The target is a GYD domain-containing protein from Chloroflexota: MGFYMIQGRLSKEAFKAMASSDTDRREVVGKMLEQINGKLHGYYFAFGGNDIVAIIEGPDNVSVASVAIAVGSSGTVQNITTTPLLSYEEGIEAIRGANSVTYTPPGQ

The starting design is a 75-residue minibinder: GRRLSPEELKERLREEREEISPDNPAVRRVFEEAVDREFSPREVIRRMREAGFKPNAAIAFALIFFRVRDEARRQ

The two are predicted to dock like this:
């Protein structure tokens, strides 16, 4: 299981539907994620180029990509980006592992 | 500056009985205050809620307002 940040921009049609609806999108998105054995951890409106940010949990990259493709193909959420996340503990482990990795930068 | 609402927004809001239409005086007042006092997204939403708009409509207006404002500032 891994964590992902999903970002997207709402279409004009999506704004119209949202403005006229009382639907809690968190419930809809949560049920969709259950189809891939995933979970919604956070759903936010953003005011800086993207309109929504979701923090989700999913079993693997392919399953999460399938959700992103399905949502994107609807046309209501555009320019979707999917960012895999590390937990704090995973980040610390990666930092420790970097001490054992030898890398030769270009021009050296 | 130009008005922050595109023509398509006006038509969409008109179909919703123009509750968040830029032609609605209550919406225009929130818009003018938001520009003048540089409201945050939370303040825009709060003012829309105080004016009687439902949560989803208040949030939709705020998202559109800041998108249009940011586009205008880049030009």
């Amino acid at each position: 299981m891994g964590f992902y940040m999903i970002q997207g921009r709402l279409s004009k049609e999506a704004f119209k539907a949202m403005a006229s609806s009382d639907t809690d999108r968190r419930e809809v998105v949560g049920k969709m994620l259950e189809q891939i054995n995933g979970k919604l951890h956070g759903y936010y409106f953003a005011f800086g180029g993207n309109d929504i940010v979701a923090i989700i949990e999913g079993p693997d990259n392919v399953s999460v990509a399938s959700v992103a493709i399905a949502v994107g193909s609807s046309g209501t959420v555009q320019n979707i980006t999917t960012t895999p996340l590390l937990s704090y503990e995973e980040g610390i482990e990666a930092i420790r592992g970097a001490n054992s990795v030898t890398y030769t930068p270009p021009g050296q | 500056g130009r008005r922050l609402s595109p023509e398509e927004l006006k038509e969409r809001l008109r179909e919703e009985r123009e509750e968040i239409s830029p032609d609605n005086p209550a919406v225009r007042r929130v818009f003018e205050e938001a520009v003048d006092r540089e409201f945050s997204p939370r303040e825009v939403i709060r003012r829309m809620r105080e004016a009687g708009f439902k949560p989803n409509a208040a949030i939709a207006f705020a998202l559109i307002f800041f998108r249009v404002r940011d586009e205008a500032r880049r030009q």

The site is a hydrophobic patch formed by target F15, M18, F45 and F47, bordered by the charged R9, D22 and D51. The binder covers it mainly with helix 4, using I59, A60, A62, L63, I64 and F66, while its R67 and E71 form salt bridges with target D51 and R9, respectively. All structures and binding outcomes here are predictions, with no affinity measurements behind them. Each candidate is made from the best design so far, the parent, and compared with it.

The first candidate, R12H+E15F+A60P, is much less likely to bind, by the model, and has no reliable placement on the target. Binder R12 and E15, in helix 1, make no steady contact in the parent, whereas A60 rests against target A19. Proline lacks a backbone NH and could disrupt helix 4, though the three changes aren't separated.

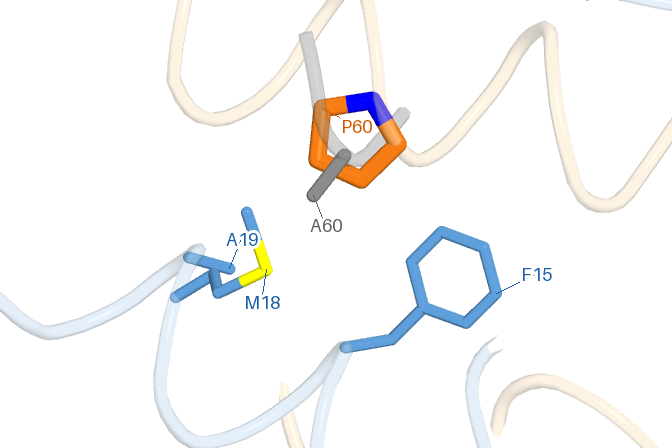
A60P beside target F15, M18 and A19, with the old side chain gray, the new one orange and target residues blue. These views use one predicted model apiece and draw its polar contacts as dashes; the text goes by what most predictions agree on, which may be fewer bonds.

I45V leaves computed binding about where it was. This helix 3 isoleucine only grazes target F47, so losing that touch with the shorter valine apparently costs little. The parent stays.

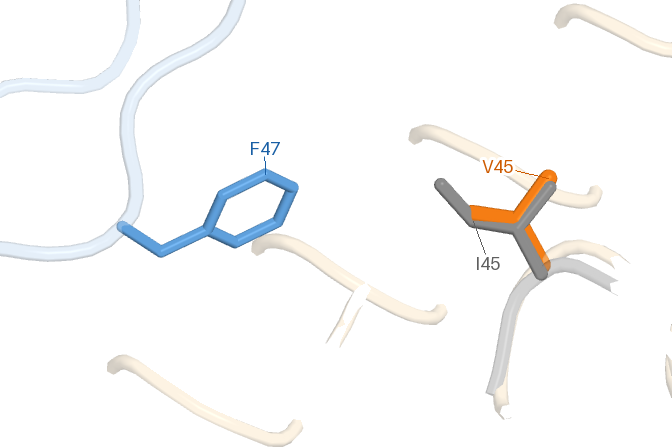
I45V with target F47.

With E15Y+L63M+D70E, computed binding goes down, and the complex becomes uncertain. Binder E15 has no stable contact and D70 only brushes target F47, but L63 sits among target F15, F45, F47 and D51. Flexible methionine may fill that space less well than branched leucine, although the other changes could contribute.

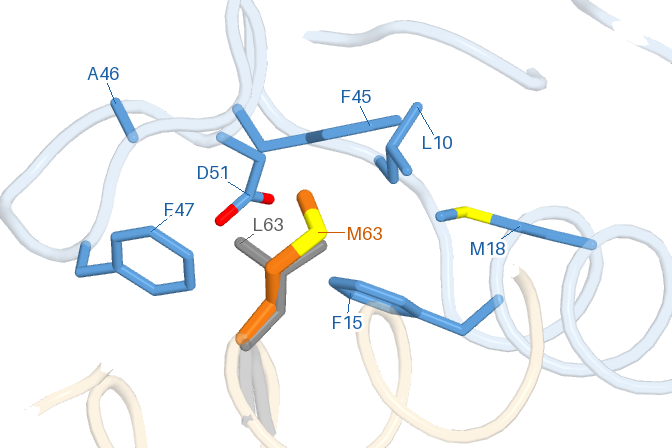
L63M among target L10, F15, M18, F45, A46, F47 and D51.

K54I makes the design more likely to bind, by the model. In the loop before helix 4, lysine's salt bridge to target D22 gives way to isoleucine packing against target S21. Exposed salt bridges often contribute little because water competes for both charges, which may explain the favorable trade. K54I is carried forward.

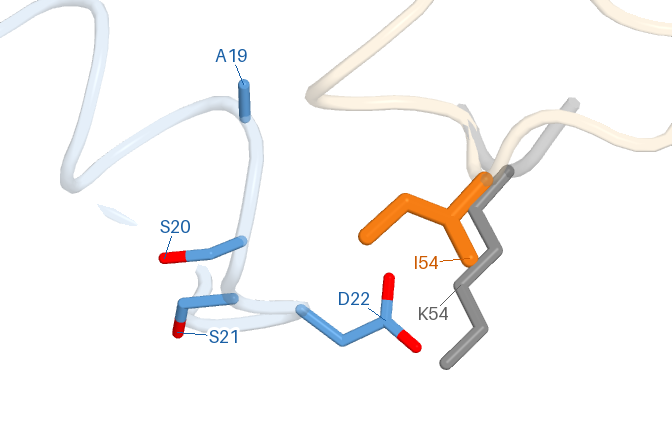
K54I beside target A19, S20, S21 and D22.

I20V+N56S+D70W sends computed binding up sharply. In helix 1, V20 meets target F15 and K16, where isoleucine had no lasting contact. In helix 4, N56 already hydrogen bonds to the backbone of target S21 and T23; S56 instead bonds to the backbone of target M18 and S21 and also to D22. Binder A57 gains a backbone hydrogen bond to target M18, suggesting that the smaller serine lets the chains approach more closely.

Farther along the helix, W70 lies against target G48 and G49, where the parent's aspartate made no steady contact. Glycines leave their backbone accessible to a flat ring. This candidate alone can't divide the credit, and all three changes enter the parent.

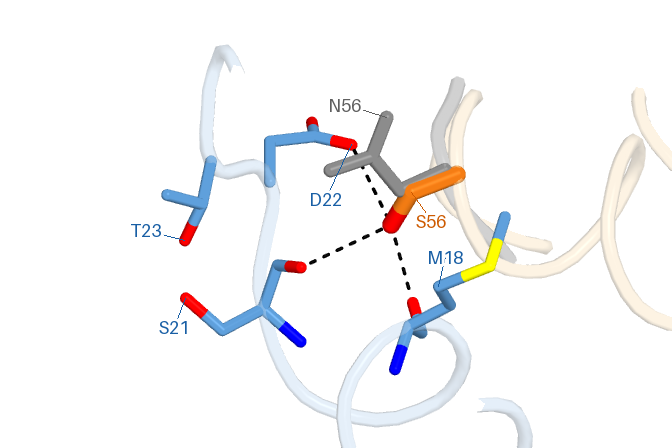
N56S with target M18, S21, D22 and T23.

R74A sends computed binding down sharply. Neither residue at this helix 4 position holds a contact with the target, and the only new contact is binder P55 against target D22. The contacts don't explain the loss, and R74 stays.

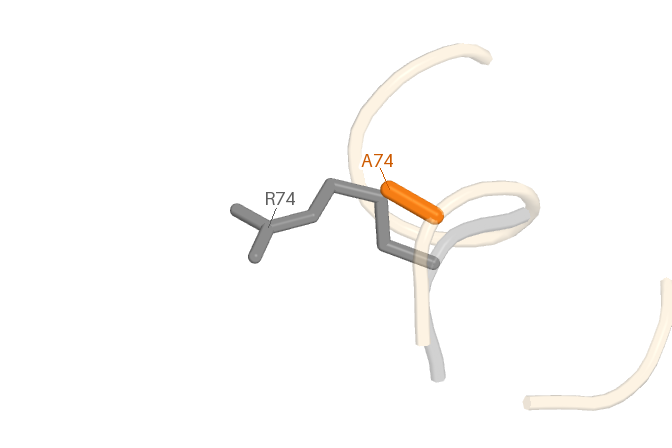
R74A, with no target residue near enough to draw.

The V30I candidate is about as likely to bind as the parent, by the model. Neither side chain at this helix 2 position engages the target, and the change isn't kept.

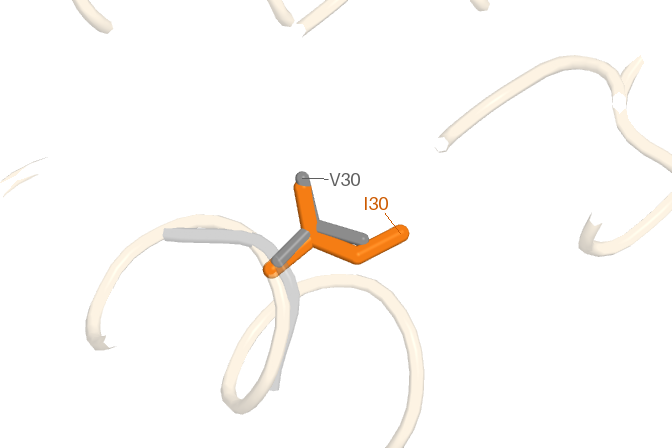
V30I, with no target residue within drawing range.

With W70D, computed binding falls a long way. Packing on target G48 and G49 is replaced by a glancing touch on F47. Binder E19 also loses its packing and salt bridge with target K12, and V20 loses target F15, although P55 picks up target D22. This reversion isolates the tryptophan's value, and suggests that it helps seat helix 1 as well. W70 stays.

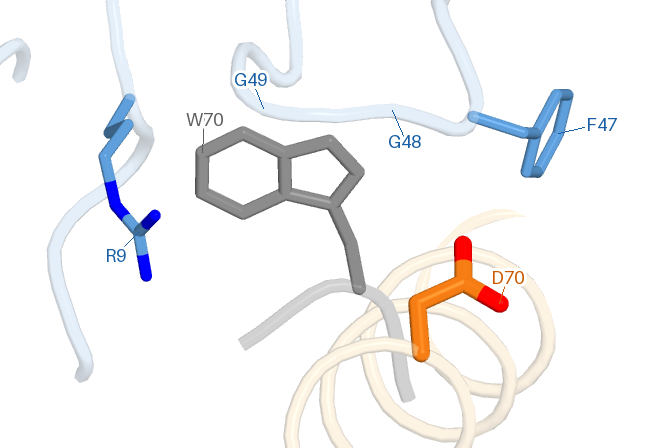
W70D near target R9, F47, G48 and G49.

D23G makes no real difference to computed binding. This binder loop position has no persistent target contact with either residue, and the parent is retained.

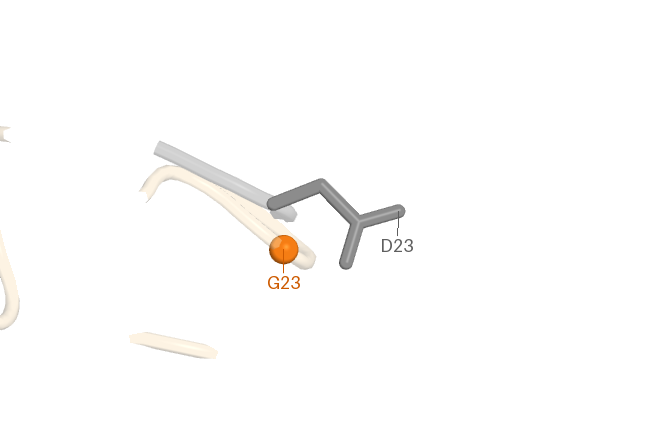
D23G, with no target residue close enough to show.

I59W is far less likely to bind, by the model. The parent's isoleucine fits against target M18 and F45, while the tryptophan version finds no dependable binding arrangement. The large ring is probably too bulky for a space that is already filled.

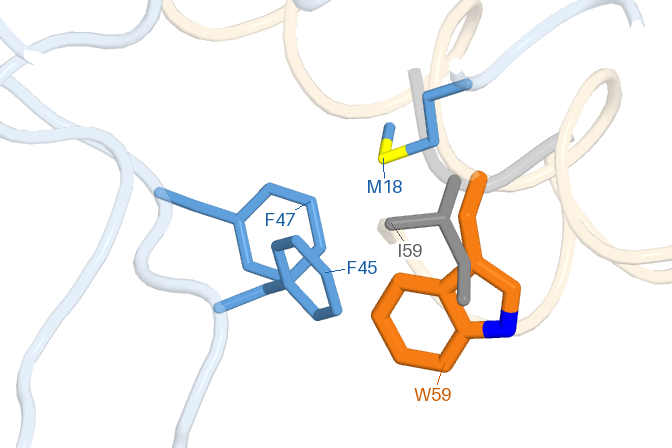
I59W with target M18, F45 and F47.

For R17Q+F31Y+R74A, computed binding goes down. Y31 in helix 2 and A74 stay clear of the target, like the residues they replace, but helix 1 changes partners. Q17 gains packing on target F15 and K16, and the backbone of binder E15 hydrogen bonds to target K12. Meanwhile, E19 trades target K12 for A19, and V20 loses target F15. R74A is a reasonable suspect given its effect alone, though the drop is smaller here.

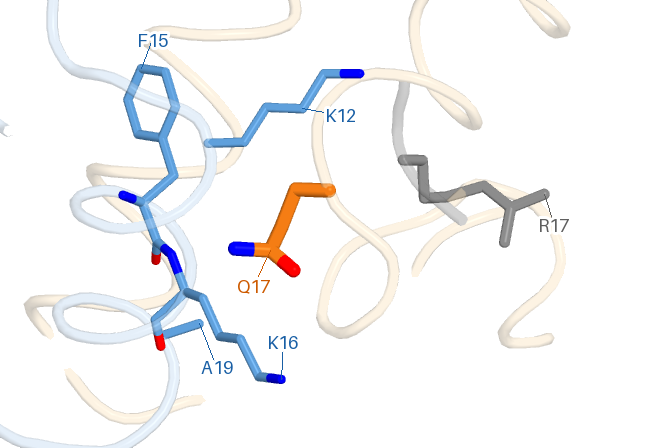
R17Q beside target K12, F15, K16 and A19.

I64D lowers computed binding greatly, leaving no convincing complex. Isoleucine packs against target F15, and aspartate would put a charge against that nonpolar ring, presumably at a high cost in lost hydration.

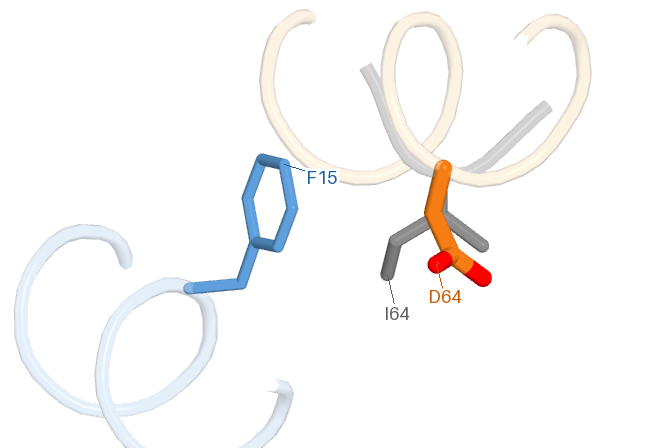
I64D with target F15.

A62S is much less likely to bind, by the model, which can no longer place the binder with confidence. Alanine's methyl group contacts target F47. Serine adds only a hydroxyl, but that group may lack room or a hydrogen bond partner there.

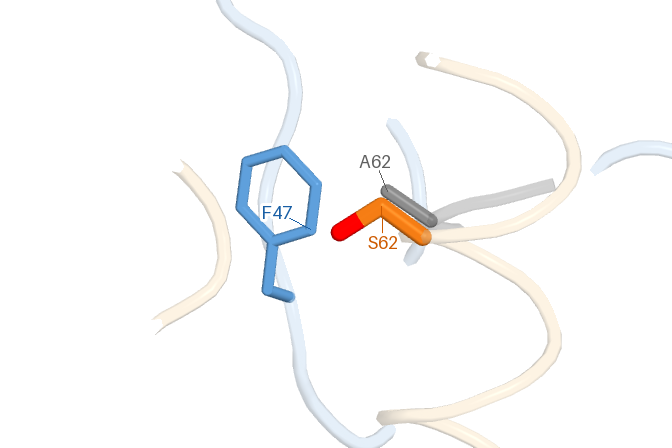
A62S with target F47.

With R17Q+D23G+F31Y, computed binding is essentially unchanged, so the parent stands. None of these positions has a steady target contact before or after. This strengthens the suspicion that R74A caused the loss when it accompanied R17Q+F31Y.

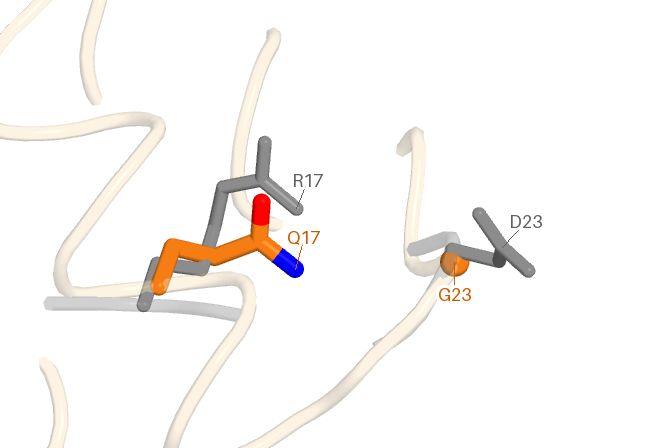
R17Q and D23G, with no target residue near enough to draw.

E19L+A62L+F66N takes computed binding far down, with no trustworthy bound structure. It removes the charge that pairs with target K12 and alters two contacts with target F47, enlarging the alanine and replacing an aromatic ring with a polar amide. Any of these could hurt.

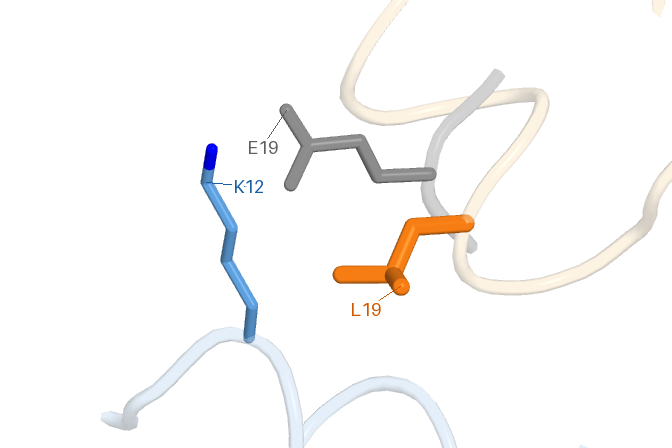
E19L with target K12.

I45D+I64V+W70T is far less likely to bind, by the model, and its position on the target is unresolved. It introduces a charge near target F47, shortens the side chain against target F15 and removes the ring over target G48 and G49. The result agrees with W70D, but can't be assigned to one change.

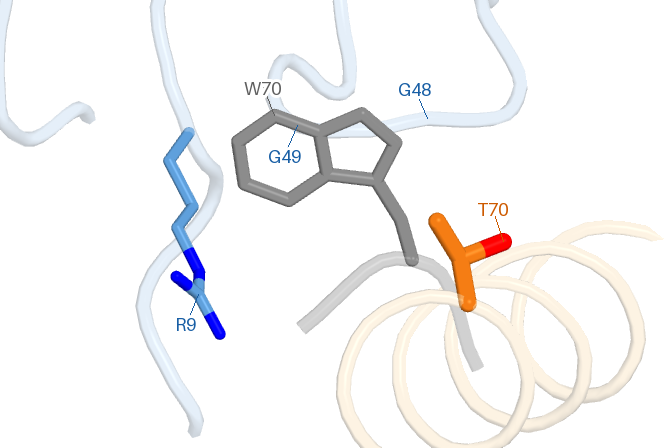
W70T near target R9, G48 and G49.

The best design is therefore the start plus I20V+K54I+N56S+D70W. It has a confidently predicted interface and is much more likely to bind than the start, by the model.

Its sequence is: GRRLSPEELKERLREEREEVSPDNPAVRRVFEEAVDREFSPREVIRRMREAGFIPSAAIAFALIFFRVRWEARRQ

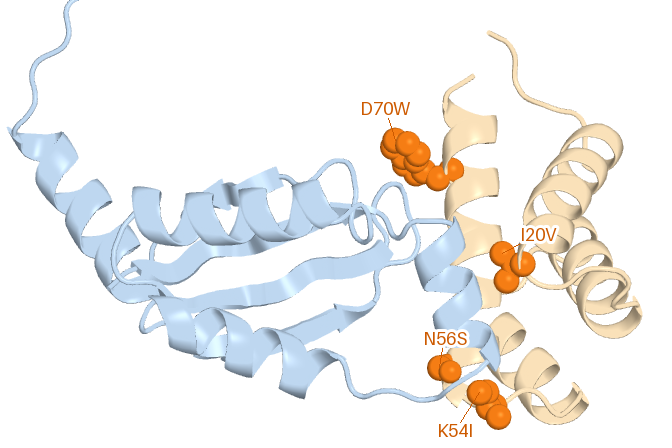
The whole final complex, with the target pale blue, the binder pale orange and side chains that differ from the start as orange spheres.

For this target, the predictions favor a closely fitted nonpolar face on binder helix 4: I59 against target M18 and F45, L63 among the target's phenylalanines, I64 against target F15, and a small A62 alongside F66 on target F47. They also favor tryptophan at binder position 70 over the target's glycines, and isoleucine over lysine at 54.

Around that core, the favored design uses a small hydrogen bonding residue at 56, valine at 20 against target F15 and K16, and salt bridges from E19, R67 and E71 to target K12, D51 and R9, respectively, though none of these is tested alone. The predictions argue against polar or charged groups in the nonpolar face, extra bulk at 59 and, more tentatively, proline in helix 4. They also favor keeping binder R74, even though it makes no steady contact with the target.